Sequence changes in a minibinder against protoporphyrinogen IX dehydrogenase

The surface that the binder covers on protoporphyrinogen IX dehydrogenase [quinone], from Escherichia coli O157:H7, has two chemically different parts. One is a helical stretch rich in aromatic residues and methionine. Beside it lies a more polar region, made largely of loops, that displays arginines and histidines. The binder is a 73-residue minibinder with three helices. All structures and outcomes described here are predictions, with no affinity measurements behind them.

The target sequence is: MKTLILFSTRDGQTREIASYLASELKELGIQADVANVHRIEEPQWENYDRVVIGASIRYGHYHSAFQEFVKKHATRLNSMPSAFYSVNLVARKPEKRTPQTNSYARKFLMNSQWRPDRCAVIAGALRYPRYRWYDRFMIKLIMKMSGGETDTRKEVVYTDWEQVANFAREIAHLTDKPTLK

The starting binder sequence is: SHLTPAQRAAARRLMRLVMEIDREVPRSPKDEDEDGRFSPAAIRRVRRERKARGKPSVKEEAEEMEKKYGFGD

Structure prediction before any mutation:
């Protein structure tokens, strides 16, 4: 009985959240595989009874490879227990941590054929020293416009790891389709 | 939100340019690392192709913005 955790990341935080979820699920007795959705065309679906997909926003958009994957596999994703988590910096504000209050997650879910059983909106991280120069410059400008951190020597992790642990417990309680493994 | 309207307009223009370039970089294992960052070679290739077509560059726009509005640290 395994969970597949797919991530779409632009600077690594969505991957770190995926790894944390896998660790939390393992403590709950659930094995998990973590893979980059940008590098997978066809999962071995028969090996999994749950699927989690996490995706980050950069400059207002989810990565196109993530969007294409979901479009291609919507029927399979809808046929099994599934969860989605969106990662962005706006969610550093607690009131922006739902699909209803986060416009990117809301728009994606409204326009998608995939209907995940659970959704979370999770705050990411500012990791200025790790960015390429133009990302560093652009993210500084965005933060300056929103009143956020602009010191490009800093890293600030906004991720609420208790929220992530709670999400793992929600994933563990996704239900009811018998596994034929 | 301490930017003048001109600074905000310039920032929005630069953001649209970055998003345009992001769509032009091909997606393949050699063009992206595990963290979703495009390789320097892929970025250099797109920059060269845009320059040959006379399209604006992120570097030139960012430098002009820093010169005009003082956004550098």
């Amino acid at each position: 009985m395994k969970t597949l955790i797919l991530f779409s990341t632009r600077d690594g935080q969505t991957r770190e959240i995926a790894s944390y979820l896998a660790s939390e699920l393992k403590e709950l007795g659930i094995q998990a595989d973590v893979a980059n959705v940008h590098r997978i065309e066809e999962p071995q679906w028969e090996n999994y009874d749950r699927v989690v997909i996490g995706a980050s926003i950069r400059y207002g958009h989810y990565h196109s490879a993530f969007q294409e994957f979901v479009k291609k596999h919507a029927t399979r994703l809808n046929s099994m227990p599934s969860a989605f988590y969106s990662v962005n910096l706006v969610a550093r504000k607690p009131e922006k941590r739902t699909p209803q209050t986060n416009s990117y997650a809301r728009k994606f879910l409204m326009n998608s054929q995939w209907r995940p059983d659970r959704c979370a909106v999770i705050a990411g991280a500012l990791r200025y020293p790790r960015y390429r120069w133009y990302d560093r410059f652009m993210i500084k400008l965005i933060m300056k416009m929103s009143g956020g951190e602009t010191d490009t020597r800093k890293e600030v992790v906004y991720t609420d790891w208790e929220q992530v642990a709670n999400f793992a417990r929600e994933i563990a309680h996704l239900t009811d389709k018998p596994t034929l493994k | 939100s301490h930017l003048t309207p001109a600074q905000r307009a310039a920032a929005r223009r630069l953001m649209r340019l970055v998003m345009e370039i992001d769509r032009e970089v091909p997606r393949s294992p050699k063009d992206e690392d595990e963290d979703g960052r495009f390789s320097p070679a892929a970025i250099r290739r797109v920059r060269r192709e845009r320059k040959a077509r006379g399209k604006p560059s992120v570097k030139e726009e960012a430098e002009e913005m820093e010169k005009k509005y003082g956004f550098g640290d």

Each trial applies mutations chosen by a script to the parent sequence, meaning the best design so far, and is judged against that parent.

In the first trial, L14→F + K59→R, predicted affinity rises. The starting binder has no reliable placement on the target, whereas the mutant settles against the helical stretch. F14, in binder helix 1, lies against target Y134, F137 and M138, and R59, in helix 3, rests on target W133. A phenyl ring suits aromatic and methionine neighbours, and the flat guanidinium group of arginine can lie along a tryptophan ring, so either mutation could be responsible. Both are carried forward.

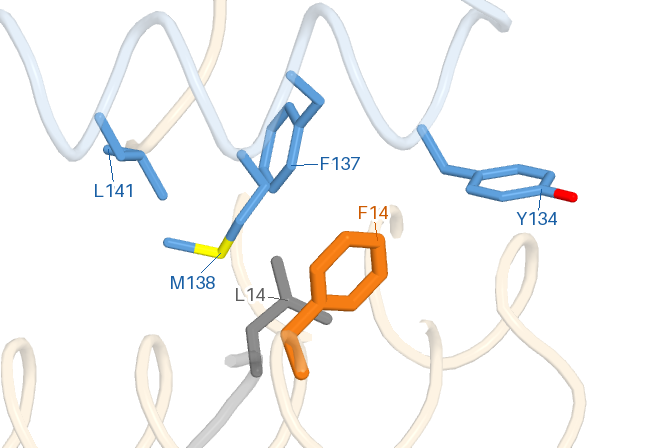
Binder mutation L14→F, with the old side chain in gray, the new one in orange, and target Y134, F137, M138 and L141 in blue. Dashes in these pictures mark polar contacts in a single prediction; a bond that most other predictions lack is treated as absent in the text.

The second trial, F38→W + A62→M, is disfavored by the calculation. Binder loop residue F38 only grazes target R132, while W38 makes backbone hydrogen bonds to R132 and Y134 and leans on the latter. In helix 3, M62 extends the alanine's contacts with target W133 and F137 to Y134 and M138. However, binder F14 and V18 lose target Y134, and binder D22 loses its salt bridge to target R132. The larger side chains may compete with helix 1 for the same surface. Neither is kept.

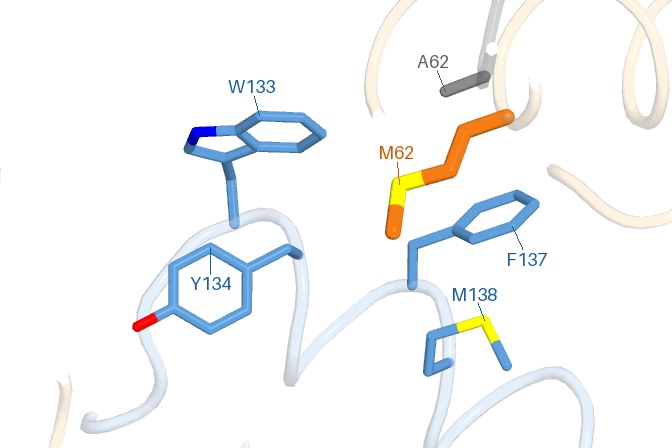
Binder mutation A62→M beside target W133, Y134, F137 and M138.

With S1→F + I43→Y, in the third trial, predicted affinity falls. The binder's N-terminal serine shares a main-chain hydrogen bond with target K144, but phenylalanine there finds no lasting partner. In helix 2, Y43 packs against target Y134, which isoleucine only brushes. Meanwhile, binder E34 trades its salt bridge with target R39 for one with R15. The added aromatic contact seems not to offset the changes elsewhere, and the parent sequence stands.

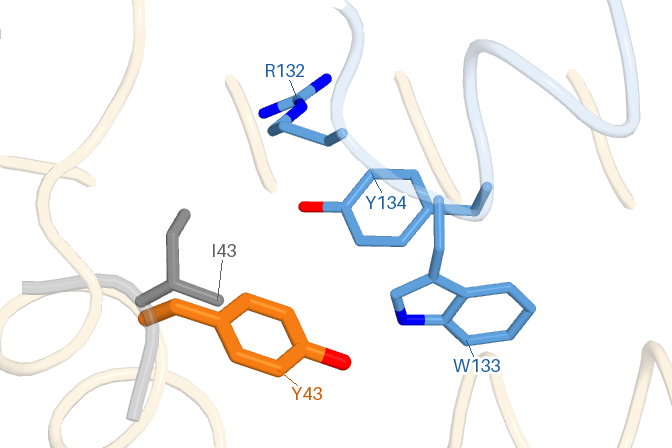
Binder mutation I43→Y with target R132, W133 and Y134.

The fourth trial, D22→L + F38→M, leaves predicted affinity about the same. In helix 1, D22 forms salt bridges with target R10 and R132, which leucine exchanges for nonpolar contact with target Y59. Binder M38 gains a backbone hydrogen bond to target R132 and touches Y134, while binder F14 loses that tyrosine. New packing may roughly balance the lost charge pairs. The mutations are not retained.

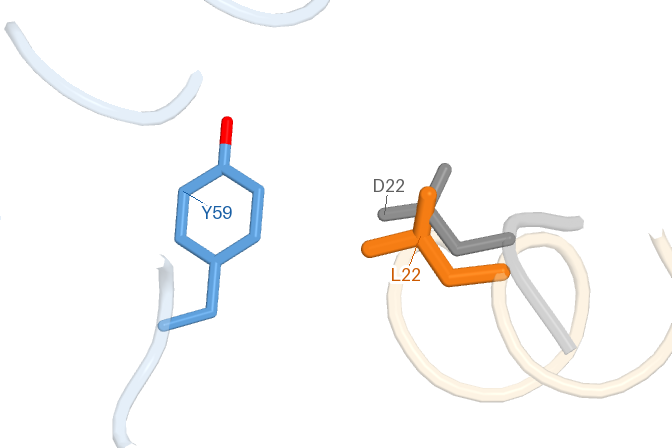
Binder mutation D22→L near target Y59, with the old binder superimposed on the new pose.

The fifth trial, V18→L + V58→I, is favored by the calculation. In helix 1, L18 keeps the valine's contacts with target Y59 and Y134 and also reaches M138. In helix 3, I58 adds target W133 to an existing contact with Y134. Each side chain grows by a single carbon, which plausibly fills space against the hydrophobic surface, although binder F14 again loses target Y134. The pair enters the parent sequence.

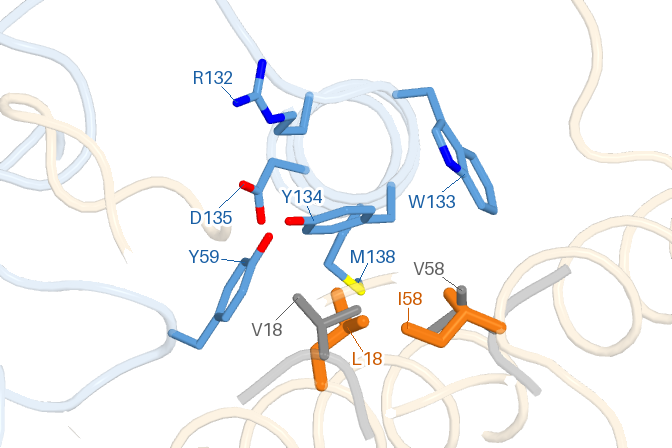
Binder mutations V18→L + V58→I among target Y59, R132, W133, Y134, D135 and M138.

In the sixth trial, E34→L + D73→Q, predicted affinity falls sharply. In the parent, binder loop residue E34 hydrogen-bonds to target N36 and pairs with R39, while the binder's C-terminal D73 pairs with target K140. Both mutations remove a negative charge facing a positive one, and the mutant can no longer be placed with confidence. Loss of these charge pairs is a likely cause, though their shares cannot be separated. Both acidic residues stay.

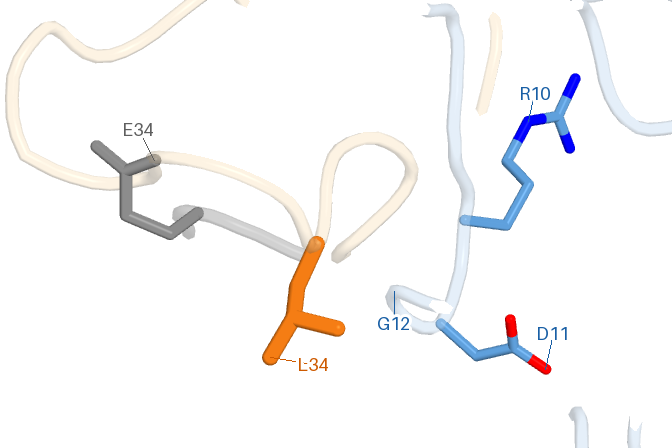
Binder mutation E34→L with target R10, D11 and G12, the old binder overlaid on the new pose.

The seventh trial, R27→T + F71→D, is essentially neutral in the calculation. Binder loop residue R27 rests on target H63, whereas threonine lies against target H38 and makes hydrogen bonds involving the backbone with H38 and R39. Near the C-terminus, aspartate gives up the contact of F71 with target L141, as expected for a charge replacing a nonpolar ring, but binder L3 now reaches that leucine. The exchanges may cancel, and the parent sequence is unchanged.

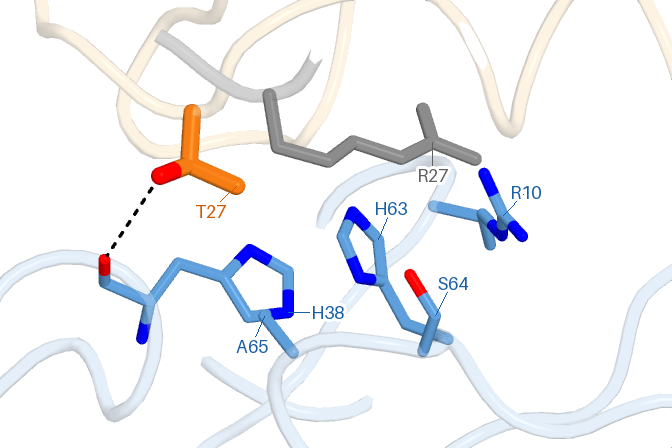
Binder mutation R27→T alongside target R10, H38, H63, S64 and A65.

The eighth trial, F14→M + E32→G, is strongly disfavored by the calculation, and no dependable binding geometry remains. In the parent, F14 sits against target F137 and M138, and loop residue E32 has a hydrogen bond to target H63 and a backbone hydrogen bond to R39. Methionine replaces a rigid ring with a flexible chain, while glycine removes a polar side chain and may loosen the loop. Either could undo the interface, and both are discarded.

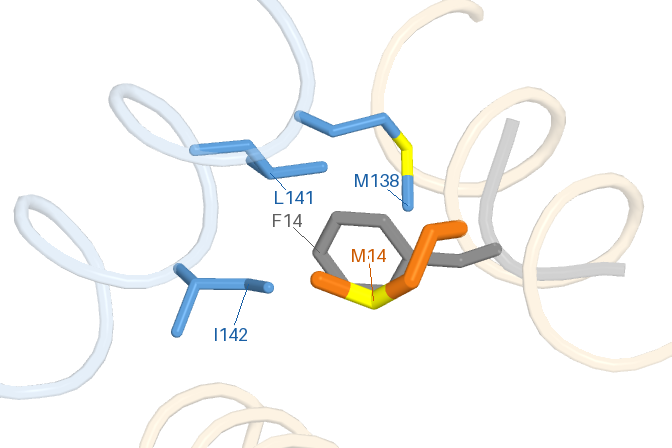
Binder mutation F14→M near target M138, L141 and I142, with the old binder superimposed on the new pose.

With E24→Q + A62→Q, in the ninth trial, predicted affinity rises. Position 24, in helix 1, has no persistent target contact before or after, and Q62 touches the same target residues as the alanine, W133 and F137. Elsewhere, binder R27 gains a hydrogen bond to target S64 and binder E34 loses one to target N36. These contacts do not readily explain the gain, although glutamine may cover more of the aromatic rings. Both mutations are carried forward.

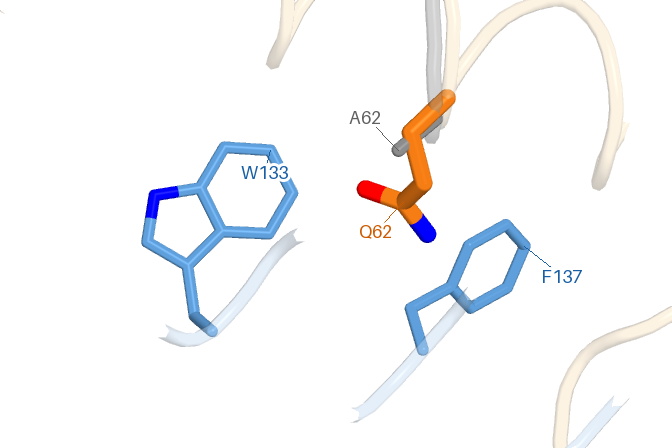
Binder mutation A62→Q beside target W133 and F137.

In the tenth trial, F38→P + K67→R, predicted affinity hardly moves. Proline preserves the backbone hydrogen bond to target R132 that binder F38 makes in the current parent, suggesting that the ring is dispensable. Position 67, in helix 3, makes no sustained contact with either basic side chain. The parent sequence is retained.

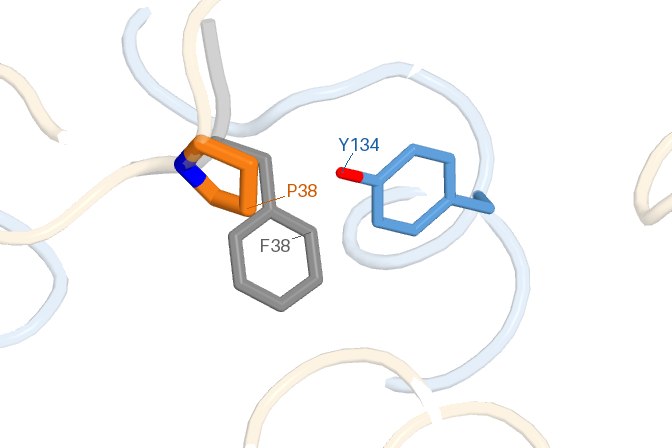
Binder mutation F38→P with target Y134.

The eleventh trial, M15→W + D22→W, brings a large fall in predicted affinity. In helix 1, W15 contacts target Y59 and M138, just as methionine does. W22 lies against target R58 and Y59, giving up the aspartate's salt bridge to target R10 and hydrogen bond to H61. Binder F14 also loses target M138, and binder M19 loses target H61. Since leucine at position 22 is tolerated in the fourth trial, excess bulk along helix 1 is a likelier explanation than lost charge alone. Neither tryptophan is kept.

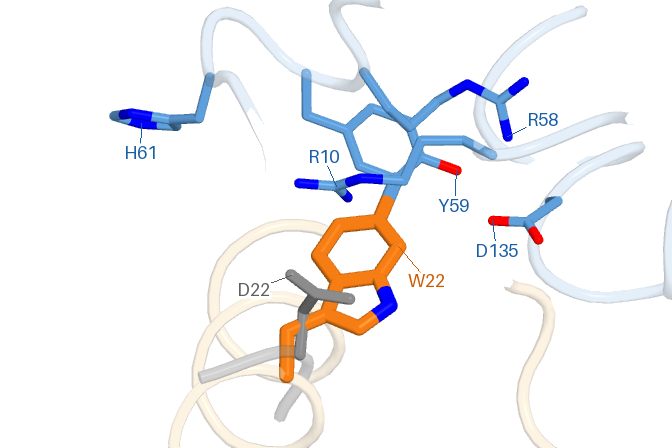
Binder mutation D22→W among target R10, R58, Y59, H61 and D135.

The twelfth trial, R27→A + I58→V, is disfavored by the calculation. Binder R27 now lies along target H63 and A65, hydrogen-bonds to S64 and pairs with E68, whereas alanine touches only target H38. Binder V58 still meets target W133 and Y134, but with a smaller side chain. Lost polar contacts, thinner packing or both may be responsible, although the earlier threonine variant suggests that arginine itself is not required. The parent sequence stands.

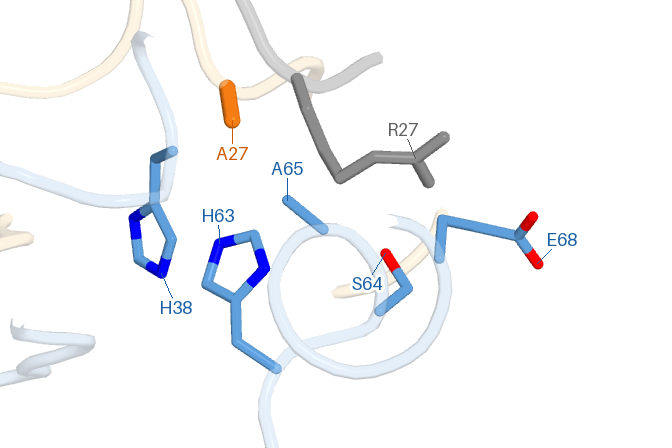
Binder mutation R27→A with target H38, H63, S64, A65 and E68.

With V25→A + P26→A, in the thirteenth trial, predicted affinity rises slightly. Position 25, at the end of helix 1, has no stable target contact in either form, and loop residue A26 just grazes target H63, where proline has no steady partner. Binder F14 regains target Y134, while binder R27 loses target H63 and S64. Binder D22 switches its salt bridge from target R10 to R132, approaching the like charge of target D135. The small gain may be indirect, with the removal of proline letting the helix end and loop resettle. Both mutations are kept.

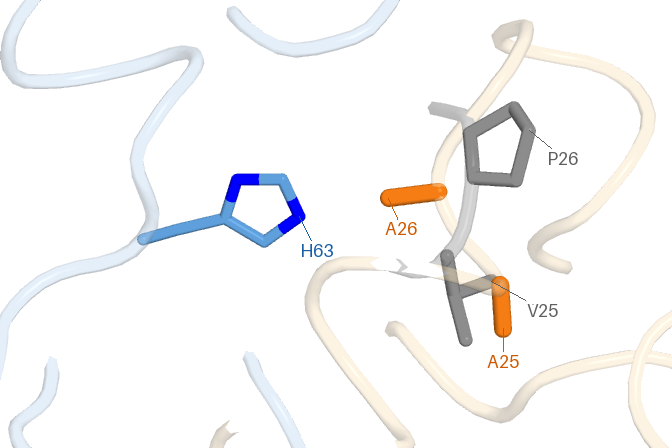
Binder mutations V25→A + P26→A near target H63.

The fourteenth trial, M15→K + D22→E, makes little difference to predicted affinity. K15 keeps the methionine's contacts with target Y59 and M138, presumably through the hydrocarbon part of its side chain. E22 pairs with target R10 instead of R132 and remains close to target D135, so one salt bridge replaces another without relieving the possible repulsion. Neither mutation is adopted.

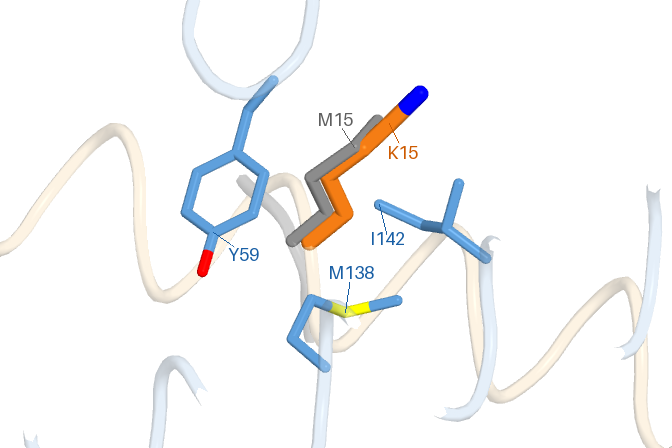
Binder mutation M15→K beside target Y59, M138 and I142.

The best design overall is that of the thirteenth trial, carrying L14→F + V18→L + E24→Q + V25→A + P26→A + V58→I + K59→R + A62→Q. The calculation favors it greatly over the start, although its modelled interface is only moderately confident.

The final sequence is: SHLTPAQRAAARRFMRLLMEIDRQAARSPKDEDEDGRFSPAAIRRVRRERKARGKPSIREEQEEMEKKYGFGD

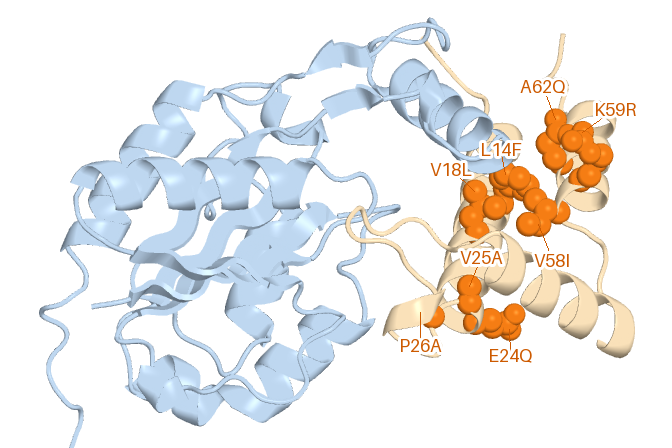
The whole final complex, with the target in pale blue, the binder in pale orange, and side chains that differ from the start as orange spheres.

Against this target, the predictions favor a binder that covers the aromatic and methionine surface with two helices. Helix 1 carries an aromatic ring at position 14, against target Y134, F137 and M138, and medium-sized side chains with nonpolar length at 15, 18 and 19, around target Y59. Helix 3 covers target W133, Y134 and F137 with isoleucine at 58, arginine at 59 and glutamine at 62, supported by binder M65 and E66. Because mutations are tested in pairs, these individual preferences remain inferences.

On the polar side, the predictions favor an acidic binder loop, with E32 hydrogen-bonding to target H38 and H63, E34 pairing with target R39, and D35 meeting target R15 and the backbone of D11 and G12. Binder positions 22, 27 and 38 accept some variation. The combinations they disfavor most are tryptophans at both 15 and 22, removal of the charges at 34 and 73, and loss of the ring at 14 together with the glutamate at 32. Modest enlargement of side chains already on the hydrophobic surface fares better in the calculation than the introduction of very bulky ones.